Editing a nanobody against a Brevibacterium SGNH/GDSL hydrolase

The target is an SGNH/GDSL hydrolase family protein from Brevibacterium.

Target sequence: MKELDLTSRATWVFTGDSITQGVFHTYGSRSWVELVSEQVRWELRRVQDIVINSGVSAWTALEINADFEYLVGRFNPQVLNVSLGTNDALDGESGLTNFQRRLAEIVQQGHGIRATVVLHTPVLVMPDAPVPRRKWMTAYAEAIRNVAEAEDALLVDHEQHWRQHFGAEAPTAWMDDSTHPNAVGHRHIAEITLQALRLGSLREPF

Starting nanobody, numbered sequentially along the chain: QVQLQESGGGLVQAGGSLRLSCAASGNSYGFLRMGWYRQAPGKEREFVAAISIIGRSNYADSVKGRFTISRDNAKNTVYLQMNSLKPEDTAVYYCASMLYDYWGQGTQVTVSS

Structure prediction before any mutation:
């Protein structure tokens, strides 16, 4: 299925790592999850929708897969957004097979509770990011694309959009550190998410 | 800042065991994900194992079943138990605070045939 089915009210879960958690690095500005939530609940007039953010700093597909009920299942979402890869890539080449398998299992668990699952590729990182992350994130982004196709999940491809715009490296102006987007970077993540899911555009483009 | 100090390396016969330790101090966010990497002469540093603050672990295929990573959060210490050692495990082993790219000085492990 290429788009969300929003014919009735929905609970949305956004899960993943620190970029999904969205604390600290935006210094109080709205994270991409909060911007998507405002668009859905206010601009699209879906006033009864509930948005839950269960992103946890440092987490990978291992933690999300193993703790799926706590982070996702107990909320019974109709829409599940999973954003991973940035921390998973630290495991390098030898971590790819486990990442792909665990991500597929996360999608299968989401489908098992009848959620529509949306996979997000990671954004780019700066040149001074840890070498395993910088070297392997493209391969992990490709693994996410492969899982989305194989498991019939929706895809929001931030890695491709940022790469088309900036080449191989994240721009300093959109990052709080080598890895974490700042408020500007978060607005770009939100805008690409809204466009890919056909949820309109942010009212005040940056 | 995170400071990391490895210990427990040495020379061991093939089939033997070693236990590496890594004592960590400093910024508590640096401890959310800790790991071990290794580097043999003339080769790139490669991932060995990682462990999260809640004790979930991941391993490179080449060591799975032989190595066990563990942690003692009260002591901010991470361990690597290495069993059934092979000459190809010979390397300098580095403890890492994986989120912030902090590394220890490394400890030599040499496995003789």
């Amino acid at each position: 299925m290429k788009e969300l089915d929003l014919t009735s009210r929905a609970t949305w879960v956004f899960t993943g790592d620190s970029i999904t958690q969205g604390v600290f690095h935006t210094y109080g500005s709205r994270s991409w999850v909060e911007l998507v939530s405002e668009q859905v609940r206010w601009e699209l007039r879906r006033v009864q929708d509930i948005v839950i953010n269960s992103g946890v700093s440092a987490w990978t597909a291992l933690e999300i897969n193993a703790d799926f009920e706590y982070l996702v299942g107990r909320f019974n979402p109709q829409v599940l957004n999973v954003s991973l890869g940035t921390n998973d890539a630290l495991d390098g080449e030898s971590g790819l097979t486990n990442f792909q398998r665990r991500l597929a299992e996360i999608v299968q668990q989401g489908h098992g509770i009848r959620a529509t699952v949306v996979l997000h590729t990671p954004v780019l990182v700066m040149p001074d990011a840890p070498v395993p992350r910088r070297k392997w994130m493209t391969a992990y982004a490709e693994a996410i694309r492969n899982v989305a196709e194989a498991e019939d999940a929706l895809l929001v491809d931030h890695e491709q959009h940022w790469r088309q715009h900036f080449g191989a490296e994240a721009p300093t102006a959109w990052m709080d550190d080598s890895t974490h987007p700042n408020a500007v970077g978060h607005r770009h993540i939100a805008e690409i998410t809204l466009q890919a899911l056909r949820l309109g555009s942010l009212r005040e483009p940056f | 800042q995170v400071q990391l100090q490895e210990s427990g390396g040495g020379l061991v016969q093939a089939g033997g065991s070693l236990r590496l330790s890594c004592a960590a101090s400093g910024n508590s966010y640096g401890f959310l994900r800790m790991g071990w990497y290794r580097q043999a002469p003339g080769k790139e540093r490669e991932f060995v194992a990682a462990i999260s603050i809640i004790g979930r672990s991941n391993y490179a295929d080449s060591v799975k079943g032989r190595f066990t990573i563990s942690r003692d959060n009260a002591k901010n210490t991470v361990y690597l138990q290495m069993n059934s050692l092979k000459p190809e495990d010979t390397a300098v082993y580095y403890c890492a605070s994986m989120l912030y790219d902090y590394w220890g000085q490394g400890t030599q492990v040499t496995v003789s045939s």

All structures and outcomes here were computed, with each effect judged by comparing predicted interfaces rather than by measurement.

Trial 1 applied A50K/S52V/R56G to CDR2 and yielded a binder predicted to be looser. The binder's Ala50 and Ser52 had only grazed the target's Asp91 and Glu63, while Arg56 had rested against the target's helical Glu63 and Ala66. The variant could not be placed reliably. Crowding at the two small positions or losing the long side chain could have been responsible, and the starting sequence remained the working design.

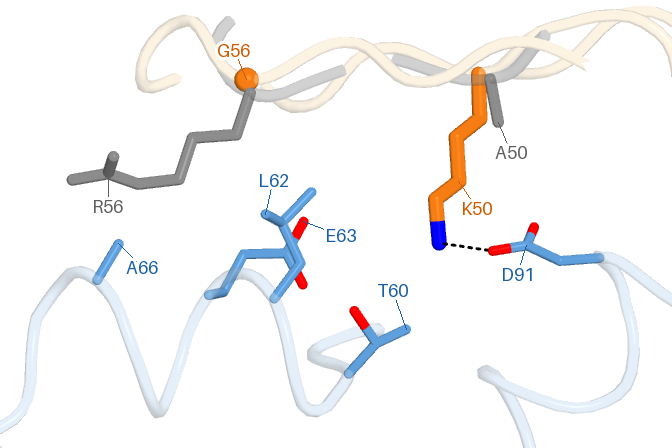
R56G and A50K near the target's Leu62, Glu63, Ala66 and Asp91, with old side chains gray, new ones orange and target residues blue. Here and below, any dashes link polar atoms that lie close in one sampled model; only those that persist from model to model count as bonds in the text.

In trial 2, the sequence containing S57F was predicted to bind more loosely. The binder's Ser57, in CDR2, had just brushed the target's Leu62. A phenyl ring might seem a good partner for leucine, but no dependable binding arrangement emerged, perhaps because the ring did not fit. The edit was dropped.

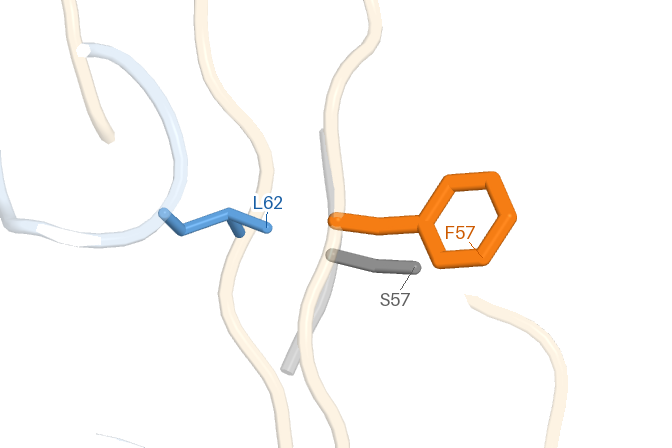
S57F beside the target's Leu62.

Trial 3 was L99D, in CDR3, which in silico left affinity about the same. Like the leucine, Asp99 lay against the target's Ala58, and it added a hydrogen bond to the target's Ser18. Elsewhere the binder gained some packing but lost Arg56's contact with the target's Glu63. The new bond may only have repaid the cost of stripping water from a carboxylate. The working design kept its leucine.

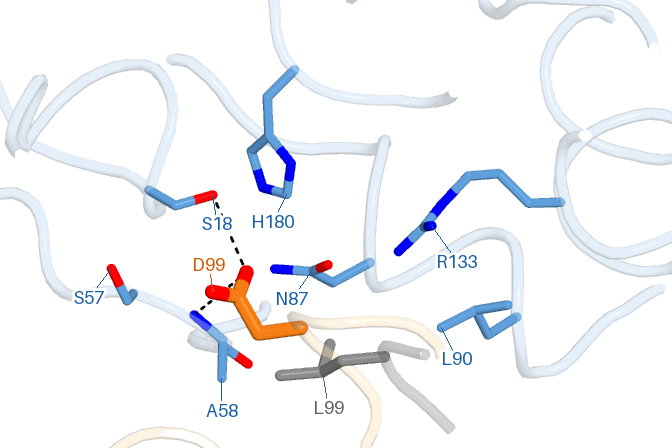
L99D among the target's Ser18, Ala58 and His180.

Trial 4 combined L32P/Y59I/D101G, and the predicted outcome for target engagement was a loss. Leu32 in CDR1 had leaned on the target's Ala58, Asp101 in CDR3 on its Pro130, and Tyr59 in CDR2 had scarcely reached its Asn98. The variant had no reliable placement. Proline restricts a backbone and glycine loosens it, so either loop could have been disturbed. None of the edits was kept.

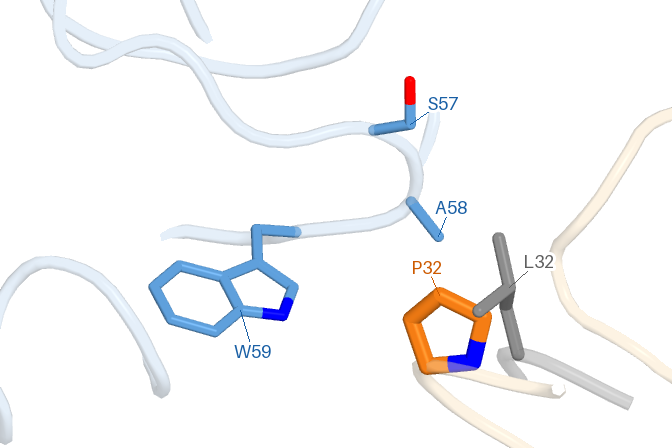
L32P near the target's Ser57, Ala58 and Trp59.

Trial 5 scored R56Y/M98I/L99D, and the computed verdict was beneficial. Tyr56 kept arginine's contacts with the target's Glu63 and Ala66 and also covered Leu62, as a broad ring can on a helix surface. In CDR3, Ile98 retained methionine's contact with the target's Leu90 and added a backbone hydrogen bond to its Arg133. The binder's Asp99 hydrogen-bonded to the target's Ser18 and His180. Since L99D alone had been neutral, the gain probably needed at least one of the other edits. All three entered the working design.

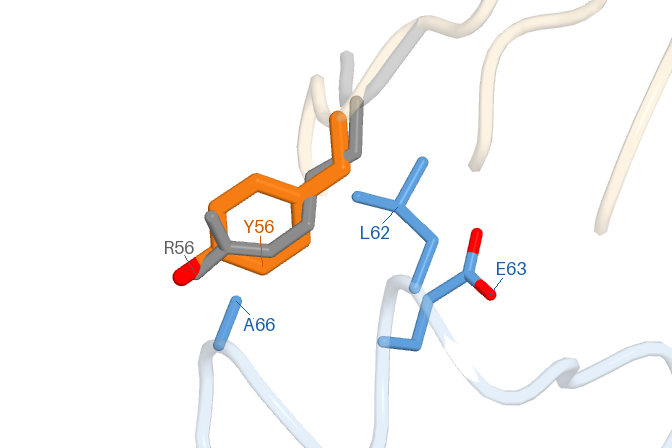
R56Y against the target's Leu62, Glu63 and Ala66.

Trial 6 applied S57D and yielded a binder predicted to be tighter. Aspartate skimmed the target's Leu62 as lightly as serine had. Nearby, the binder's Asn58 lost a hydrogen bond to the target's Arg102, while Ile98 gained contact with the target's Asn87. These shifts did not clearly explain the gain, although a small polar residue seemed to suit this position better than phenylalanine. The edit was carried forward.

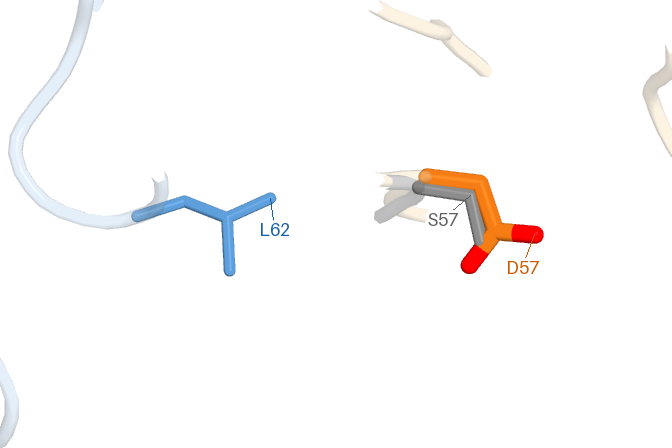
S57D beside the target's Leu62.

In trial 7, the sequence containing N58R was predicted to bind more loosely. Asn58, in CDR2, had hydrogen-bonded to the target's Asp91. Arginine formed salt bridges with both Asp91 and Glu63 and touched Leu62. However, the binder's Ile98 lost its contacts with the target's Asn87 and Arg133, and Tyr100 left the target's His180. Attractive local pairing apparently came at the expense of CDR3, and the target's nearby Arg102 may have opposed another positive charge. Asparagine stayed.

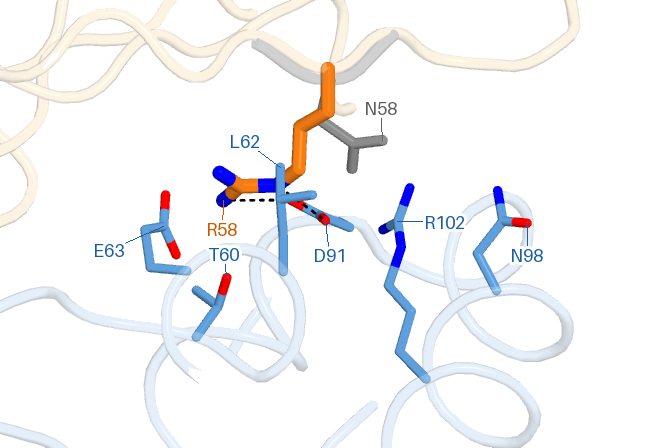
N58R among the target's Leu62, Glu63, Asp91 and Arg102.

Trial 8 was I53F/D99S, which in silico lowered affinity sharply. Ile53 in CDR2 had made only glancing contact with the target's Trp59, whereas Asp99 had bonded to the target's Ser18 and His180 and lain against its Ser57 and Ala58. No trustworthy complex was predicted. Serine may have been too short to keep those bonds, or phenylalanine too bulky, and the paired edits could not distinguish these. Both were discarded.

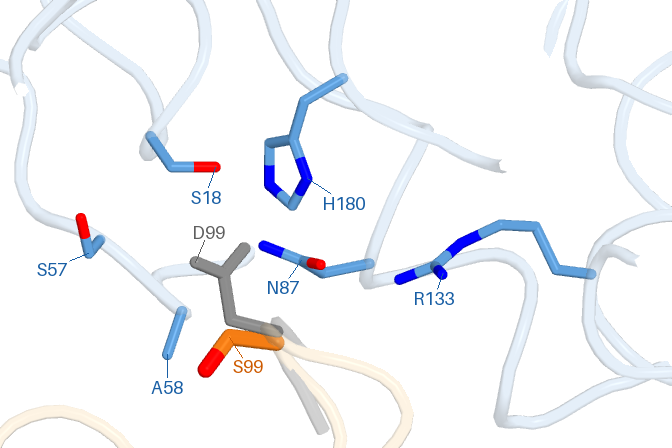
D99S near the target's Ser18, Ser57, Ala58 and His180.

Trial 9 made N58D, and the predicted outcome for engagement was an improvement. Giving up asparagine's hydrogen bond to the target's Asp91, the binder's Asp58 formed a salt bridge with the target's Arg102 and settled against Leu62. This put it close to the like charge of Asp91, and the binder's Tyr37 lost contact with the target's Pro132. Given the arginine result, pairing with Arg102 seemed more useful here than pairing with the target's acids. Asp58 joined the working design.

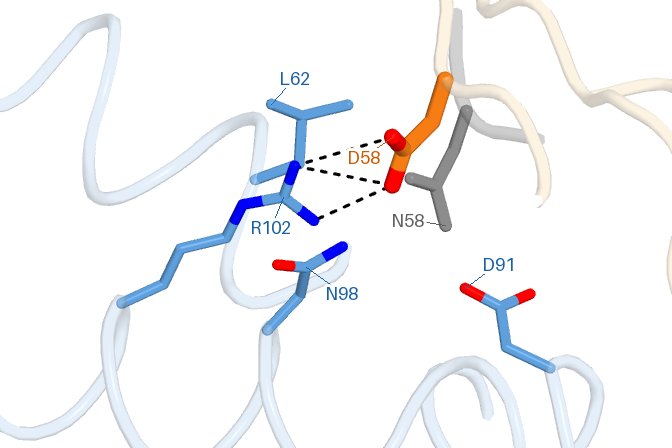
N58D among the target's Leu62, Asp91 and Arg102.

Trial 10 scored D99I, and the computed verdict was strongly detrimental. In the working design's model at this stage, Asp99 simply rested on the target's Ala58, and with isoleucine the binder could not be docked with confidence. Leucine had been tolerated here in the starting sequence, so hydrophobicity alone was an unlikely cause. Isoleucine's branching next to the backbone may have fitted poorly. Aspartate was retained.

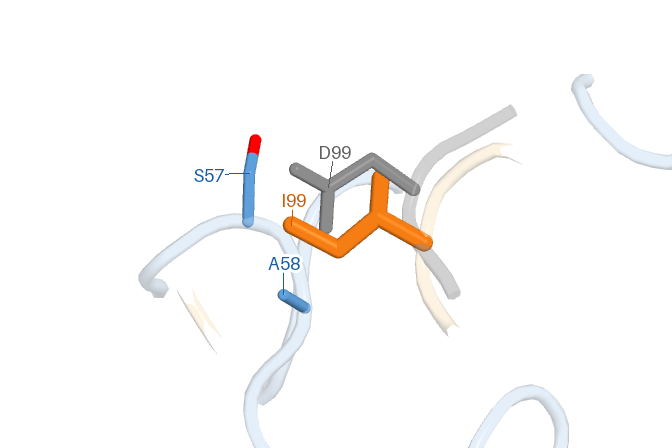
D99I near the target's Ser57 and Ala58.

Trial 11 applied L32S/Y56I/D101F and yielded a binder predicted to be much looser. Leu32 had contacted the target's Ser57, and Tyr56 had covered its Leu62, Glu63 and Ala66. The binder's Asp101 had sat against the target's Pro130, with a salt bridge to Arg133 and a hydrogen bond to Thr179, neither of which a phenyl ring can make. The variant had no reliable placement, but with all three CDRs altered, no single edit could be blamed. The working design was unchanged.

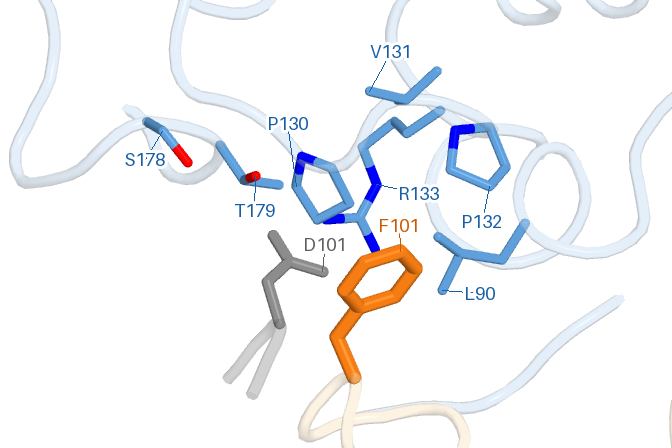
D101F near the target's Pro130, Arg133 and Thr179.

In trial 12, the sequence containing G30A/I54R was predicted to bind more tightly. Position 30 in CDR1 had no steady target contact with either residue. In CDR2, Arg54 preserved isoleucine's contact with the target's Trp59 and added a salt bridge to its Asp67. Arginine can lay its long stem along a ring while its charged tip reaches an acid, which made it the likelier contributor, though it was not tested alone. The binder's Asp99 also gained a hydrogen bond to the target's Ser57. Both edits were kept.

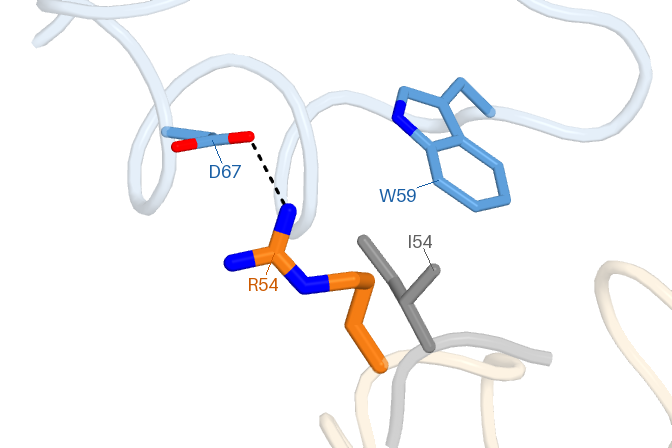
I54R beside the target's Trp59 and Asp67.

Trial 13 was R33L, in CDR1, which in silico lowered affinity greatly. Arg33 had lain along the target's Ala58 and Thr60 and formed a salt bridge with its Glu63. With leucine, no credible complex emerged. A shorter, uncharged side chain presumably could not serve this acidic part of the target, so arginine stayed.

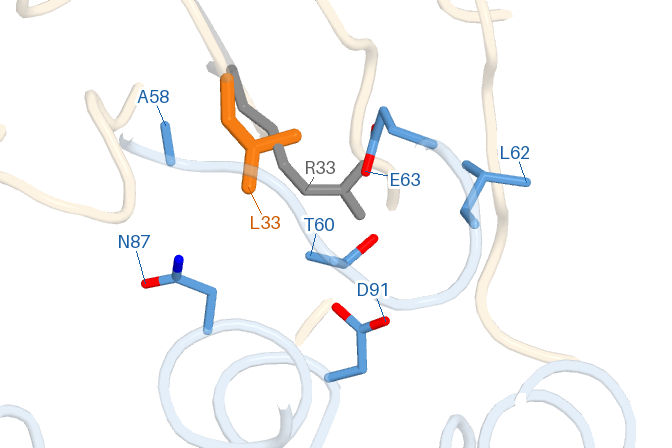
R33L near the target's Ala58, Thr60, Glu63 and Asp91.

Trial 14 made I98N, and the predicted outcome for engagement was a large loss. Ile98 had nestled against the target's Asn87 and Leu90, with its backbone bonded to Arg133, whereas asparagine merely brushed the target's Ala58. The binder's Asp99 and Asp101 lost hydrogen bonds to the target's Ser57 and Thr179, and framework Trp103 left the target's Pro130. This suggested that a hydrophobic side chain at 98 seats the surrounding loop. The edit was rejected.

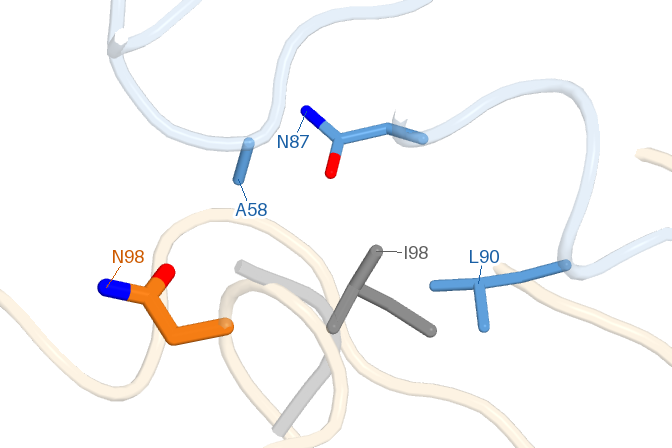
I98N near the target's Ala58, Asn87 and Leu90.

Trial 15 scored Y29R/Y100M, and the computed verdict was beneficial. Position 29 in CDR1 had no lasting contact before or after, and Met100 in CDR3 gave up tyrosine's contact with the target's Phe24. Hydrogen bonds from the binder's Ile98 backbone to the target's Arg133 and from Asp99 to the target's Ser57 also disappeared. The contacts did not explain the gain. Both edits were carried forward.

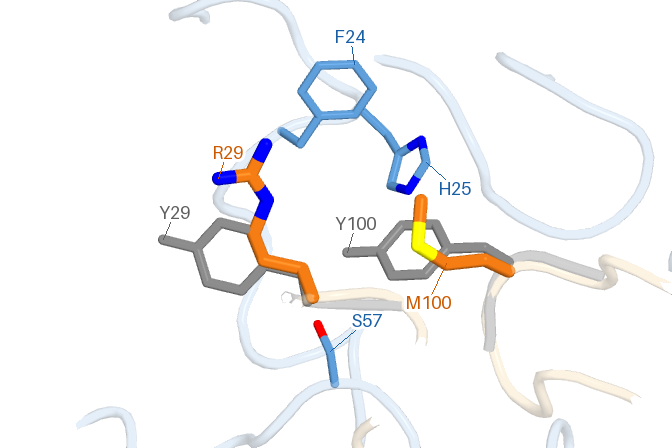
Y100M and Y29R with the target's Phe24, His25 and Ser57.

The best design overall carried Y29R/G30A/I54R/R56Y/S57D/N58D/M98I/L99D/Y100M. It had a confidently modelled interface and was predicted to bind far better than the start.

Final sequence: QVQLQESGGGLVQAGGSLRLSCAASGNSRAFLRMGWYRQAPGKEREFVAAISIRGYDDYADSVKGRFTISRDNAKNTVYLQMNSLKPEDTAVYYCASIDMDYWGQGTQVTVSS

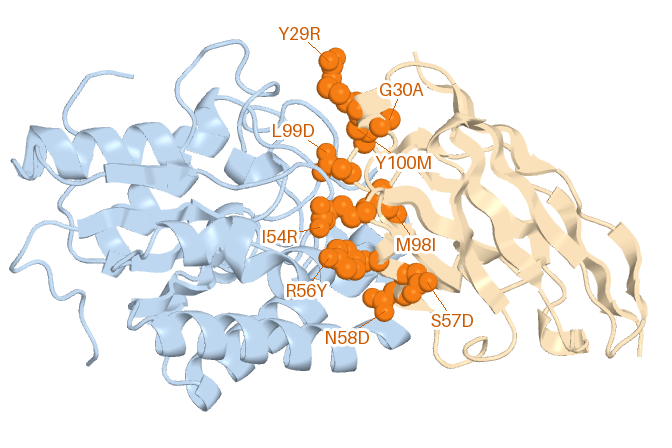
The final complex, with the target pale blue, the binder pale orange and side chains that differ from the start as orange spheres.

Against this target, the predictions favored well-placed charges around hydrophobic contacts. The clearest support was for arginine at binder position 33, facing the target's Glu63 and Asp91, a hydrophobic residue at 98 against its Leu90, aspartate at 58 paired with its Arg102, and a small acidic residue at 57. Evidence from combined edits also favored tyrosine at 56 over the target's Leu62, Glu63 and Ala66, and arginine at 54 spanning its Trp59 and Asp67.

The final model also used the binder's Asp99 to bond with the target's Ser18, Asn87 and His180, and Asp101 with its Arg133 and Thr179. The framework contributed too, with Tyr37 on the target's Leu90 and Pro132, Glu44 paired with its Lys135, Arg45 bonded to its Val131 backbone, Phe47 on its Asp91 and Trp103 on its Pro130.

The predictions disfavored leucine at binder position 33, a bulky ring at 57, arginine at 58, a polar residue such as asparagine at 98 and isoleucine at 99. They favored new salt bridges only where CDR3 stayed seated on the target.